# Tuning a minibinder against a YdhG-like protein

The target is a bacterial YdhG-like domain-containing protein: MGAGGMTKTETVATYIAGFPPKVQTLLKKVRSAVRKAAPKAEEGISYRIPSNKQSGIVAYFAGLKNHIGFFPPTRDPKLKKLAAKFAGPKGKLKFPFDLPIPYGLIAKLVKAQVKANQSRLAAKRKPKNSLINISIVDYK

The starting design is a helical minibinder of 77 residues: QKIEDFFDLLRFFAMSDEEDQREMFEDIREEIREYLREEGEEDFRRRFERLLEESDESEAMREEMKEVFKKFLKGNQ

Predicted starting complex, target first:
């Protein structure tokens, strides 16, 4: 514990280094799949959890007792079907260490989230057309 | 920035089962405590409740996020 309530800055690399070797390998592969799928995303640590952000959150992932937790899940109906077997009871995705991790699906989830984030931002930037045809004609 | 990251964290927790929530909380306990101390816990609680009500979250998600936030305040669930 740090005296005086100190907070340490971490990187994704130092976060991963704190795990057993087998888990480190899996986390590195998840990290790589995420970075390849969202190459413009800013990688970092949010509350000691690996994060990737591009116009909002693209991915959080964490090493847990027996699986990798992944957030957010997708709202895309087709991808939701593909991811269904990995969804936990409350919707976060869980990738067990002892089963093949679906790196291809992770890449699709990340790309879909980037697109969703960009669409949401674009919608906020499109005000209604304000072309008001005010024609004041004085006939008198 | 910090409040939006905090909301994302609460969503992540809210979508996690209880065992995962406990494990994740143990990893971030000190950061949460420091953040709440810096903000003033009671002042932050009022701001959080206001901002959550103003958010685009569904009613179900808001309730889950409130429950997670209560666990953060208790510090040991």

The site spans several target strands and loops. It offers aromatic and aliphatic surfaces at Tyr47, Ile49, Tyr60, Leu64 and Phe71, along with positive charges at Arg48, Lys53, Lys92 and Lys94. The binder meets it mainly through its first two helices and the loop between them.

All structures and binding outcomes here are computed predictions, not measurements. Each step makes one or more replacements in the working design, the best so far, and is judged against it.

## Step 1: Position 30

Changing glutamate 30 to alanine is predicted to be harmful. Neither side chain on helix 2 holds a steady target contact, so local contacts do not explain the result. The binder shifts, losing its Asp20 salt bridge to target Lys94 and its Asp27 backbone hydrogen bond to target Arg48. Glu30 stays.

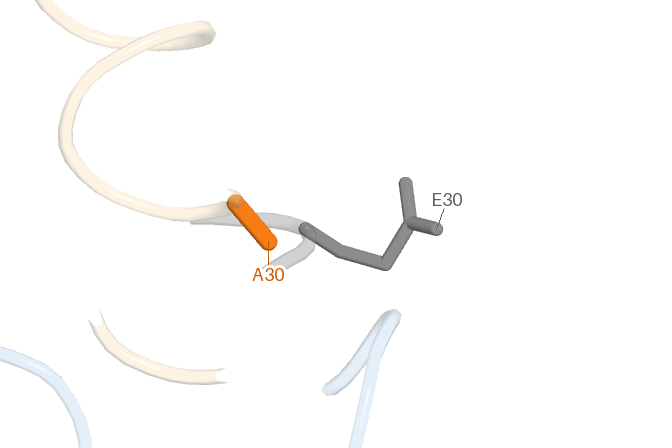
Glutamate 30 to alanine, with the old side chain gray and the new one orange; target residues, blue in these close-ups, are too distant to appear here. In every panel, a dashed line is a polar contact in that particular model; the text follows the consensus of the predictions, so the two can differ.

## Step 2: Position 31

Next door, glutamate 31 to glutamine is also predicted to be harmful. Glutamine keeps the packing against target Arg48 and adds packing and a hydrogen bond to the backbone of target Tyr47, but the binder moves. Glutamate's negative charge may be worth more beside an arginine than these new contacts, and it is retained.

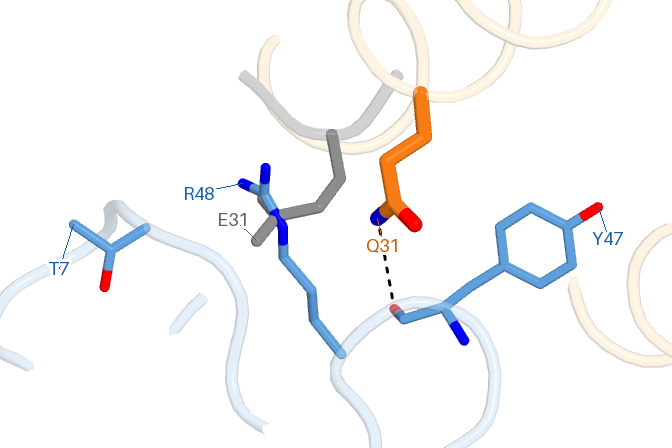
Glutamate 31 to glutamine, near target Tyr47 and Arg48.

## Step 3: Positions 5, 11 and 24

Together, aspartate 5 to asparagine, arginine 11 to glutamate and methionine 24 to lysine are predicted to be very harmful. Neutral Asn5 gives up the salt bridge to target Lys53. Glu11 still rests on target Phe71, while Lys24 brings a positive charge against hydrophobic target Leu64. The binder shifts, and no single replacement can be blamed. All are dropped.

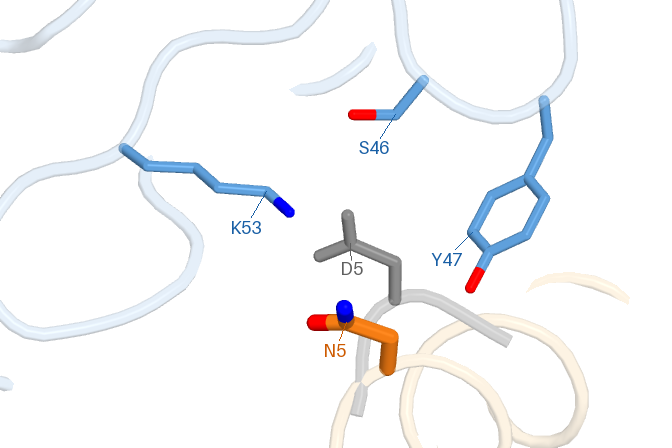
Aspartate 5 to asparagine, near target Ser46, Tyr47 and Lys53.

## Step 4: Position 32

Trimming isoleucine 32 to valine is predicted to be helpful. Both branched, hydrophobic side chains pack from helix 2 against target Tyr47. The smaller one may fit the ring more comfortably, though the contacts show no difference. Val32 enters the working design.

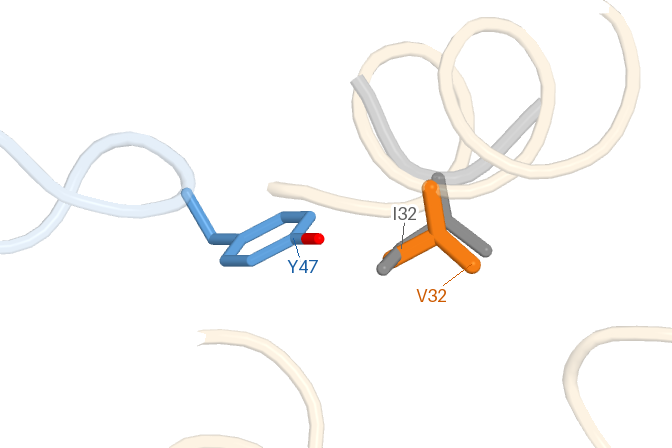
Isoleucine 32 to valine beside target Tyr47, with the two designs superimposed.

## Step 5: Position 4

The prediction for glutamate 4 to valine is harmful. Glutamate has no steady target contact, and valine only grazes target Ile136 and Tyr139. The interface offers little explanation, although valine is generally less suited to a helix. Glu4 remains.

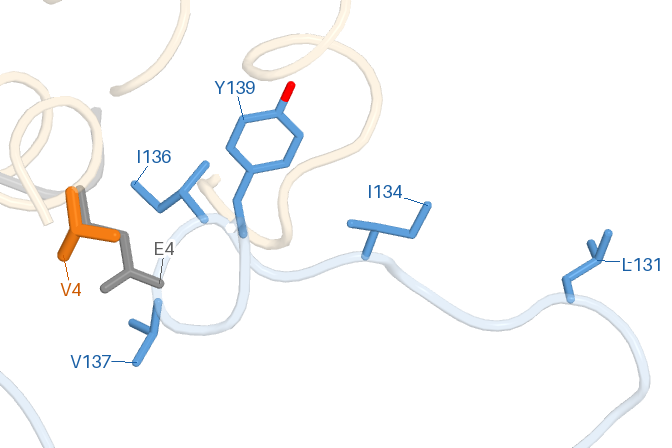
Glutamate 4 to valine, near target Ile134, Ile136 and Tyr139.

## Step 6: Position 5

On its own, aspartate 5 to tryptophan is predicted to be very harmful. The large ring packs against target Ser46 and Lys53, but the salt bridge to that lysine is gone and the binder is displaced. This suggests that a small acid suits the spot better than extra bulk, and Asp5 is kept.

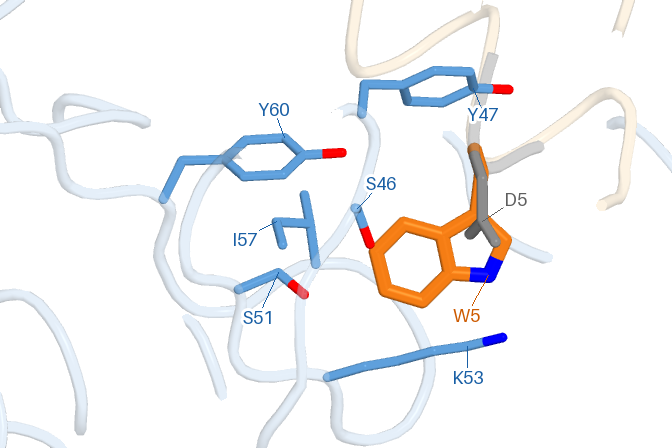
Aspartate 5 to tryptophan, near target Ser46, Tyr47 and Lys53.

## Step 7: Positions 15, 24 and 55

Combining methionine 15 to leucine, methionine 24 to phenylalanine and serine 55 to glutamine is predicted to be strongly harmful. Met15 lies against target Phe71, Pro73, Gly91 and Lys92, with a backbone-to-backbone hydrogen bond to the last. Leucine loses that bond and the Gly91 contact, perhaps because a branched chain fits less well.

As the binder shifts, Phe24 meets target Ile49 instead of Leu64. Position 55, on helix 3, has no steady contact either way. The effects cannot be separated, and the set is discarded.

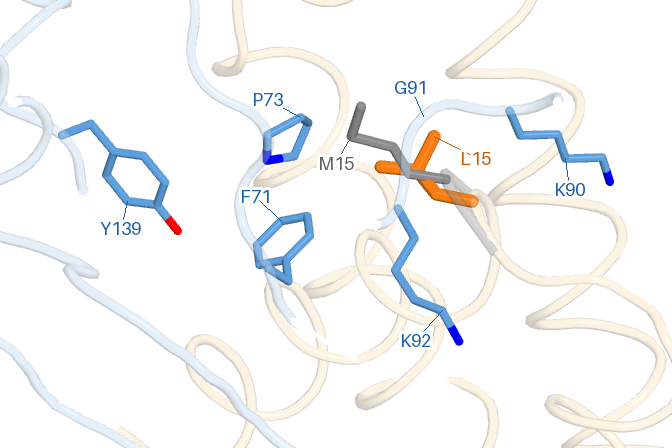
Methionine 15 to leucine, near target Phe71, Pro73, Gly91 and Lys92.

## Step 8: Positions 5, 31 and 55

Aspartate 5 to leucine, glutamate 31 to arginine and serine 55 to asparagine are jointly predicted to be very harmful. Leu5 packs on target Tyr47 and Lys53 but cannot form a salt bridge, although binder Asp8 picks one up with Lys53. Arg31 puts a positive charge beside target Arg48, and Asn55 makes no steady contact. Replacing the acids at 5 and 31 plausibly drives the loss, in line with steps 2 and 6. None is kept.

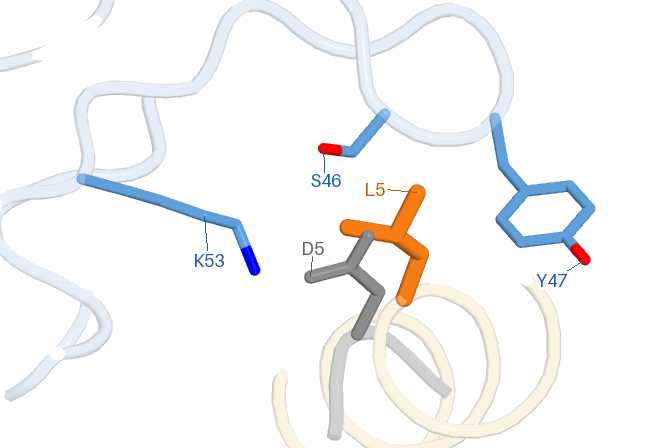
Aspartate 5 to leucine, near target Ser46, Tyr47 and Lys53.

## Step 9: Positions 4, 8 and 19

Glutamate 4 to glutamine, aspartate 8 to asparagine and glutamate 19 to glycine make a combination predicted to be harmful. Gln4 has no steady contact, Asn8 adds target Tyr60 to its packing on Ile57, and Gly19 loses a faint touch on target Lys65. Such modest changes explain little. Removing negative charge near a positive site, or loosening helix 2 with glycine, could be responsible. The working design stands.

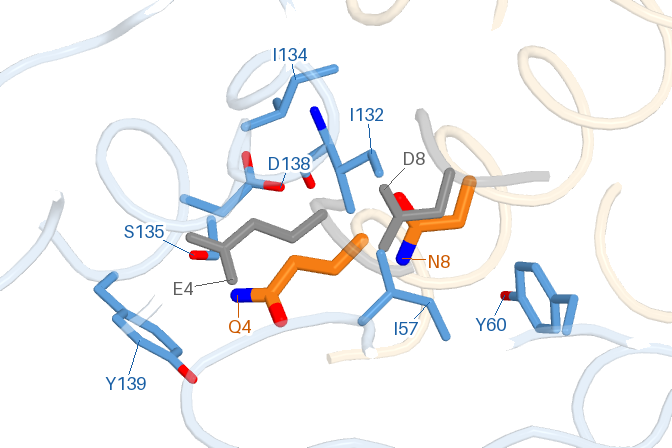
Aspartate 8 to asparagine and glutamate 4 to glutamine, with target Ile57, Tyr60 and Tyr139 among the residues shown.

## Step 10: Positions 14, 20 and 23

Alanine 14 to glutamine, aspartate 20 to tyrosine and glutamate 23 to phenylalanine are predicted to be severely harmful as a group. No reliable bound arrangement emerges, so only the old contacts can be read. Ala14 merely brushes target Lys90. Asp20, however, bonds to target His67, Lys92 and Lys94, and Glu23 to the backbone of target Lys65. Bulky aromatics probably cannot sustain this polar network, and the variant is set aside.

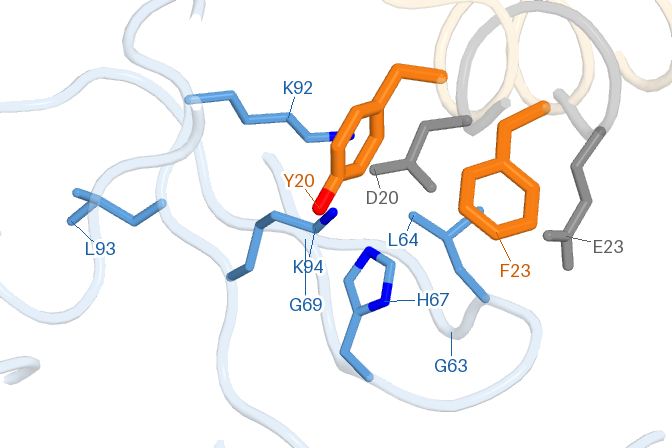
Aspartate 20 to tyrosine and glutamate 23 to phenylalanine in superimposed designs, near target Leu64, His67, Lys92 and Lys94.

## Step 11: Position 24

Replacing methionine 24 with leucine is predicted to be helpful. Both pack against target Leu64, and the less flexible leucine may make a snugger hydrophobic fit. The gain comes despite the loss of the Asp20 salt bridge to target Lys94 and of the contacts from binder Asp27 and Ile28 to target Arg48, so not every contact is essential. Leu24 is carried forward.

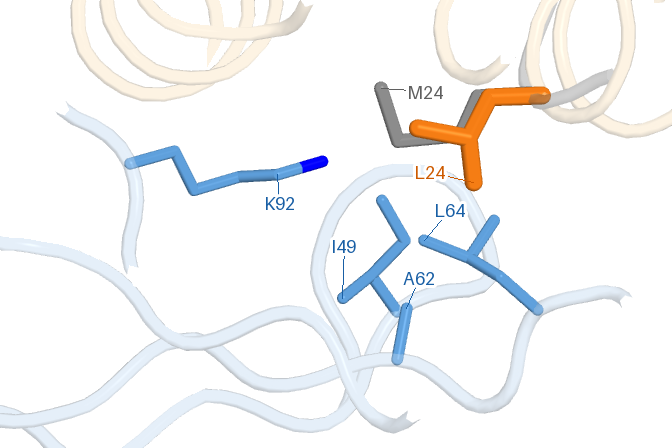
Methionine 24 to leucine, near target Ile49, Ala62, Leu64 and Lys92.

## Step 12: Positions 11, 12 and 30

Taken together, arginine 11 to lysine, phenylalanine 12 to methionine and glutamate 30 to alanine are predicted to be harmful. Lys11 preserves the packing on target Phe71. Met12 still reaches target Ile49, Tyr60 and Phe71, but both it and binder Met15 lose their packing on target Lys92. The aromatic ring may fill this space better, but Ala30 was already unfavorable alone and could account for the result. None is adopted.

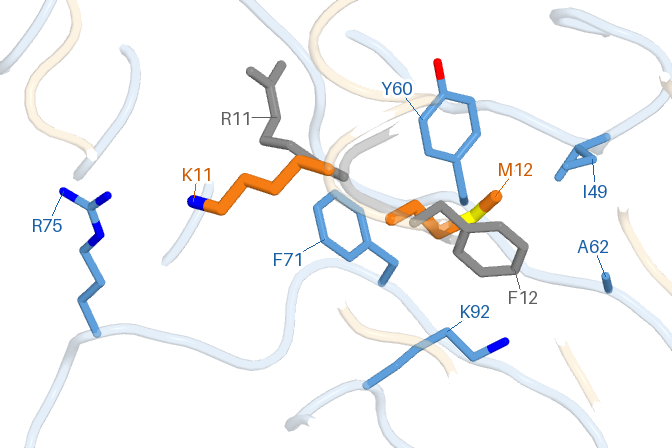
Phenylalanine 12 to methionine and arginine 11 to lysine, near target Ile49, Tyr60, Phe71 and Lys92.

## Step 13: Positions 9, 11 and 56

The combination of leucine 9 to alanine, arginine 11 to lysine and aspartate 56 to glycine is predicted to be helpful. Ala9 still touches target Tyr47, Lys11 still lies on target Phe71, and Gly56, in a loop, drops a marginal contact with target Lys124. Elsewhere, binder Asp27 and Glu30 gain salt bridges to target Arg48. Less bulk beside Tyr47 might let helix 2 settle there, but no replacement can be credited individually. All three join the working design.

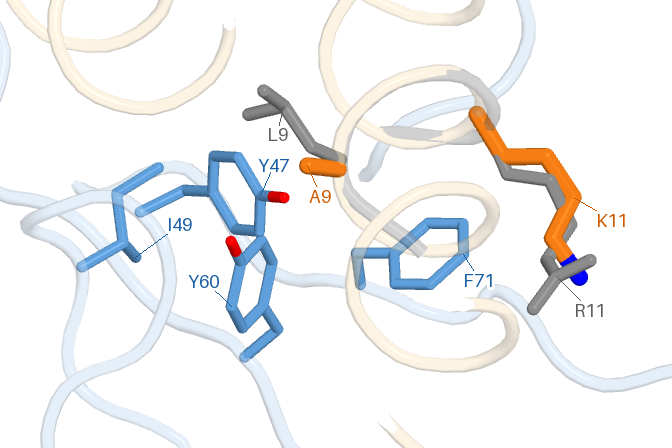
Leucine 9 to alanine and arginine 11 to lysine, near target Tyr47, Ile49, Tyr60 and Phe71.

## Step 14: Position 31

Cutting glutamate 31 to glycine is predicted to be very harmful. In the working design, Glu31 packs against target Tyr47 and Arg48 and forms a salt bridge with the arginine. Glycine only skims target Met6 and Tyr47, may weaken the helix, and leaves the binder shifted. As with glutamine and arginine here, losing the acid appears costly, so Glu31 stays.

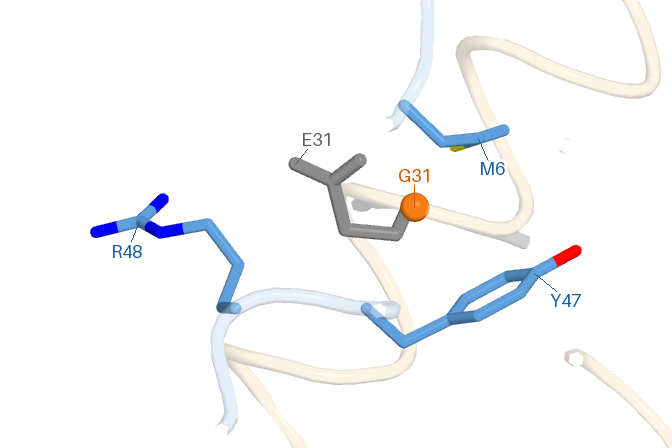
Glutamate 31 to glycine, near target Met6, Tyr47 and Arg48.

## Step 15: Position 2

For lysine 2 to proline, the prediction is strongly harmful. Lysine has no steady target contact and proline only brushes target Tyr47, while binder Asp5 and Phe12 actually gain packing. The contacts do not account for the loss, though proline's rigid backbone may alter the start of helix 1. Lys2 is retained.

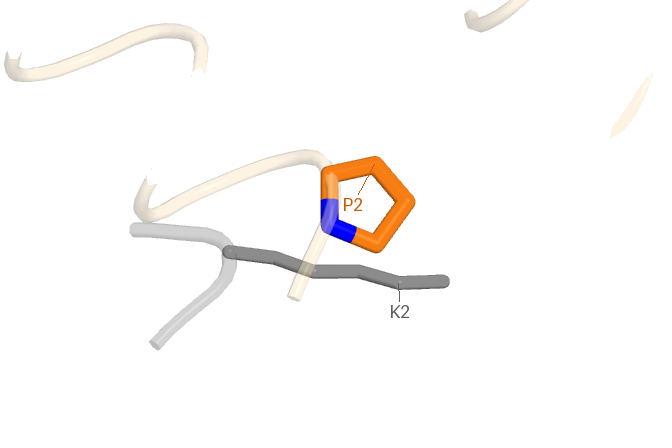
Lysine 2 to proline, with no target residue near enough to show.

## Step 16: Positions 6, 20 and 57

Phenylalanine 6 to proline, aspartate 20 to proline and glutamate 57 to aspartate are predicted to be severely harmful in combination. The variant has no dependable placement on the target. It gives up the ring that packs on target Tyr47 and the acid that bonds to target His67 and Lys92, while loop residue Glu57 had no steady contact to lose. Proline also lacks a backbone amide hydrogen and may disrupt both binding helices. The set is dropped.

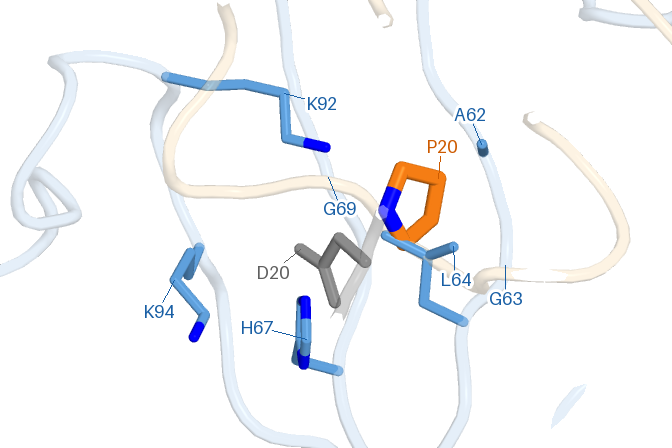
Aspartate 20 to proline in superimposed designs, near target Leu64, His67, Lys92 and Lys94.

## Step 17: Position 6

Changing phenylalanine 6 to leucine is predicted to be very harmful. Leucine still packs on target Tyr47, but the binder shifts and its Val32 loses contact with that tyrosine. Hydrophobicity alone seems insufficient, and the flat aromatic ring may be what holds this cluster in place. Phe6 stays.

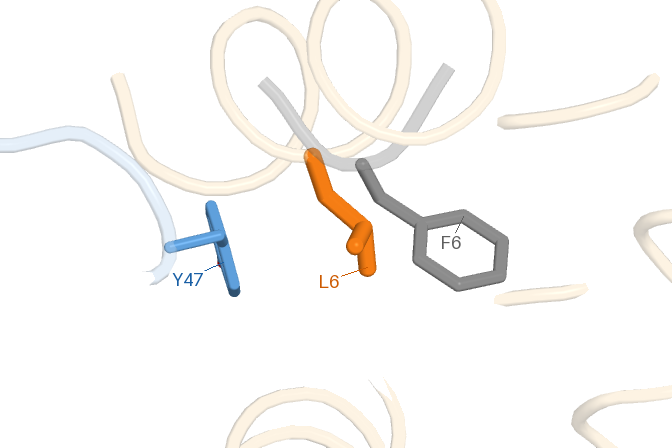
Phenylalanine 6 to leucine, beside target Tyr47.

## What this target wants from a binder

The best design overall comes from step 13: QKIEDFFDALKFFAMSDEEDQRELFEDIREEVREYLREEGEEDFRRRFERLLEESGESEAMREEMKEVFKKFLKGNQ

It carries leucine 9 to alanine, arginine 11 to lysine, methionine 24 to leucine, isoleucine 32 to valine and aspartate 56 to glycine. It is predicted to bind far better than the start, with a confidently modelled interface.

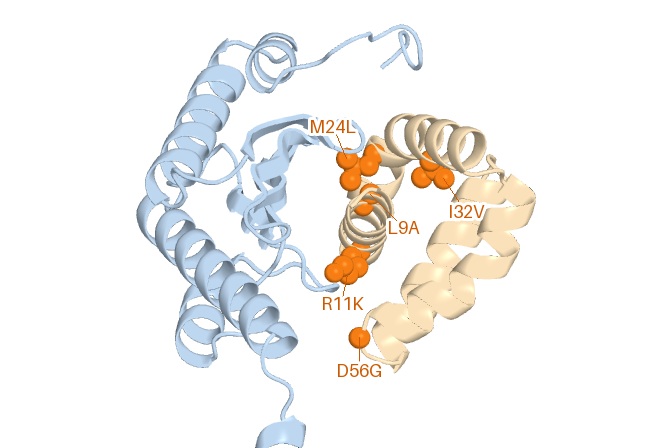
The final complex, with the target pale blue, the binder pale orange and side chains that differ from the start as orange spheres.

The predictions favor well-fitted hydrophobic contacts on the first two helices. Target Tyr47 takes an aromatic Phe6 and a compact Val32, with Ala9 accommodated alongside. Target Leu64 prefers Leu24 to methionine. Binder Phe12 and Met15 cover the region around target Phe71 and Lys92 and look worth keeping, although they were only changed in combinations.

Around this packing, the predictions favor acids facing the target's positive charges: Asp5 at Lys53, Asp17 at Lys94, Asp20 at Lys92 and His67, and Asp27, Glu30 and Glu31 at Arg48. The support is most direct for positions 5, 30 and 31. They argue against trading these acids for neutral, bulky or positive side chains, and against putting proline or glycine into the binding helices.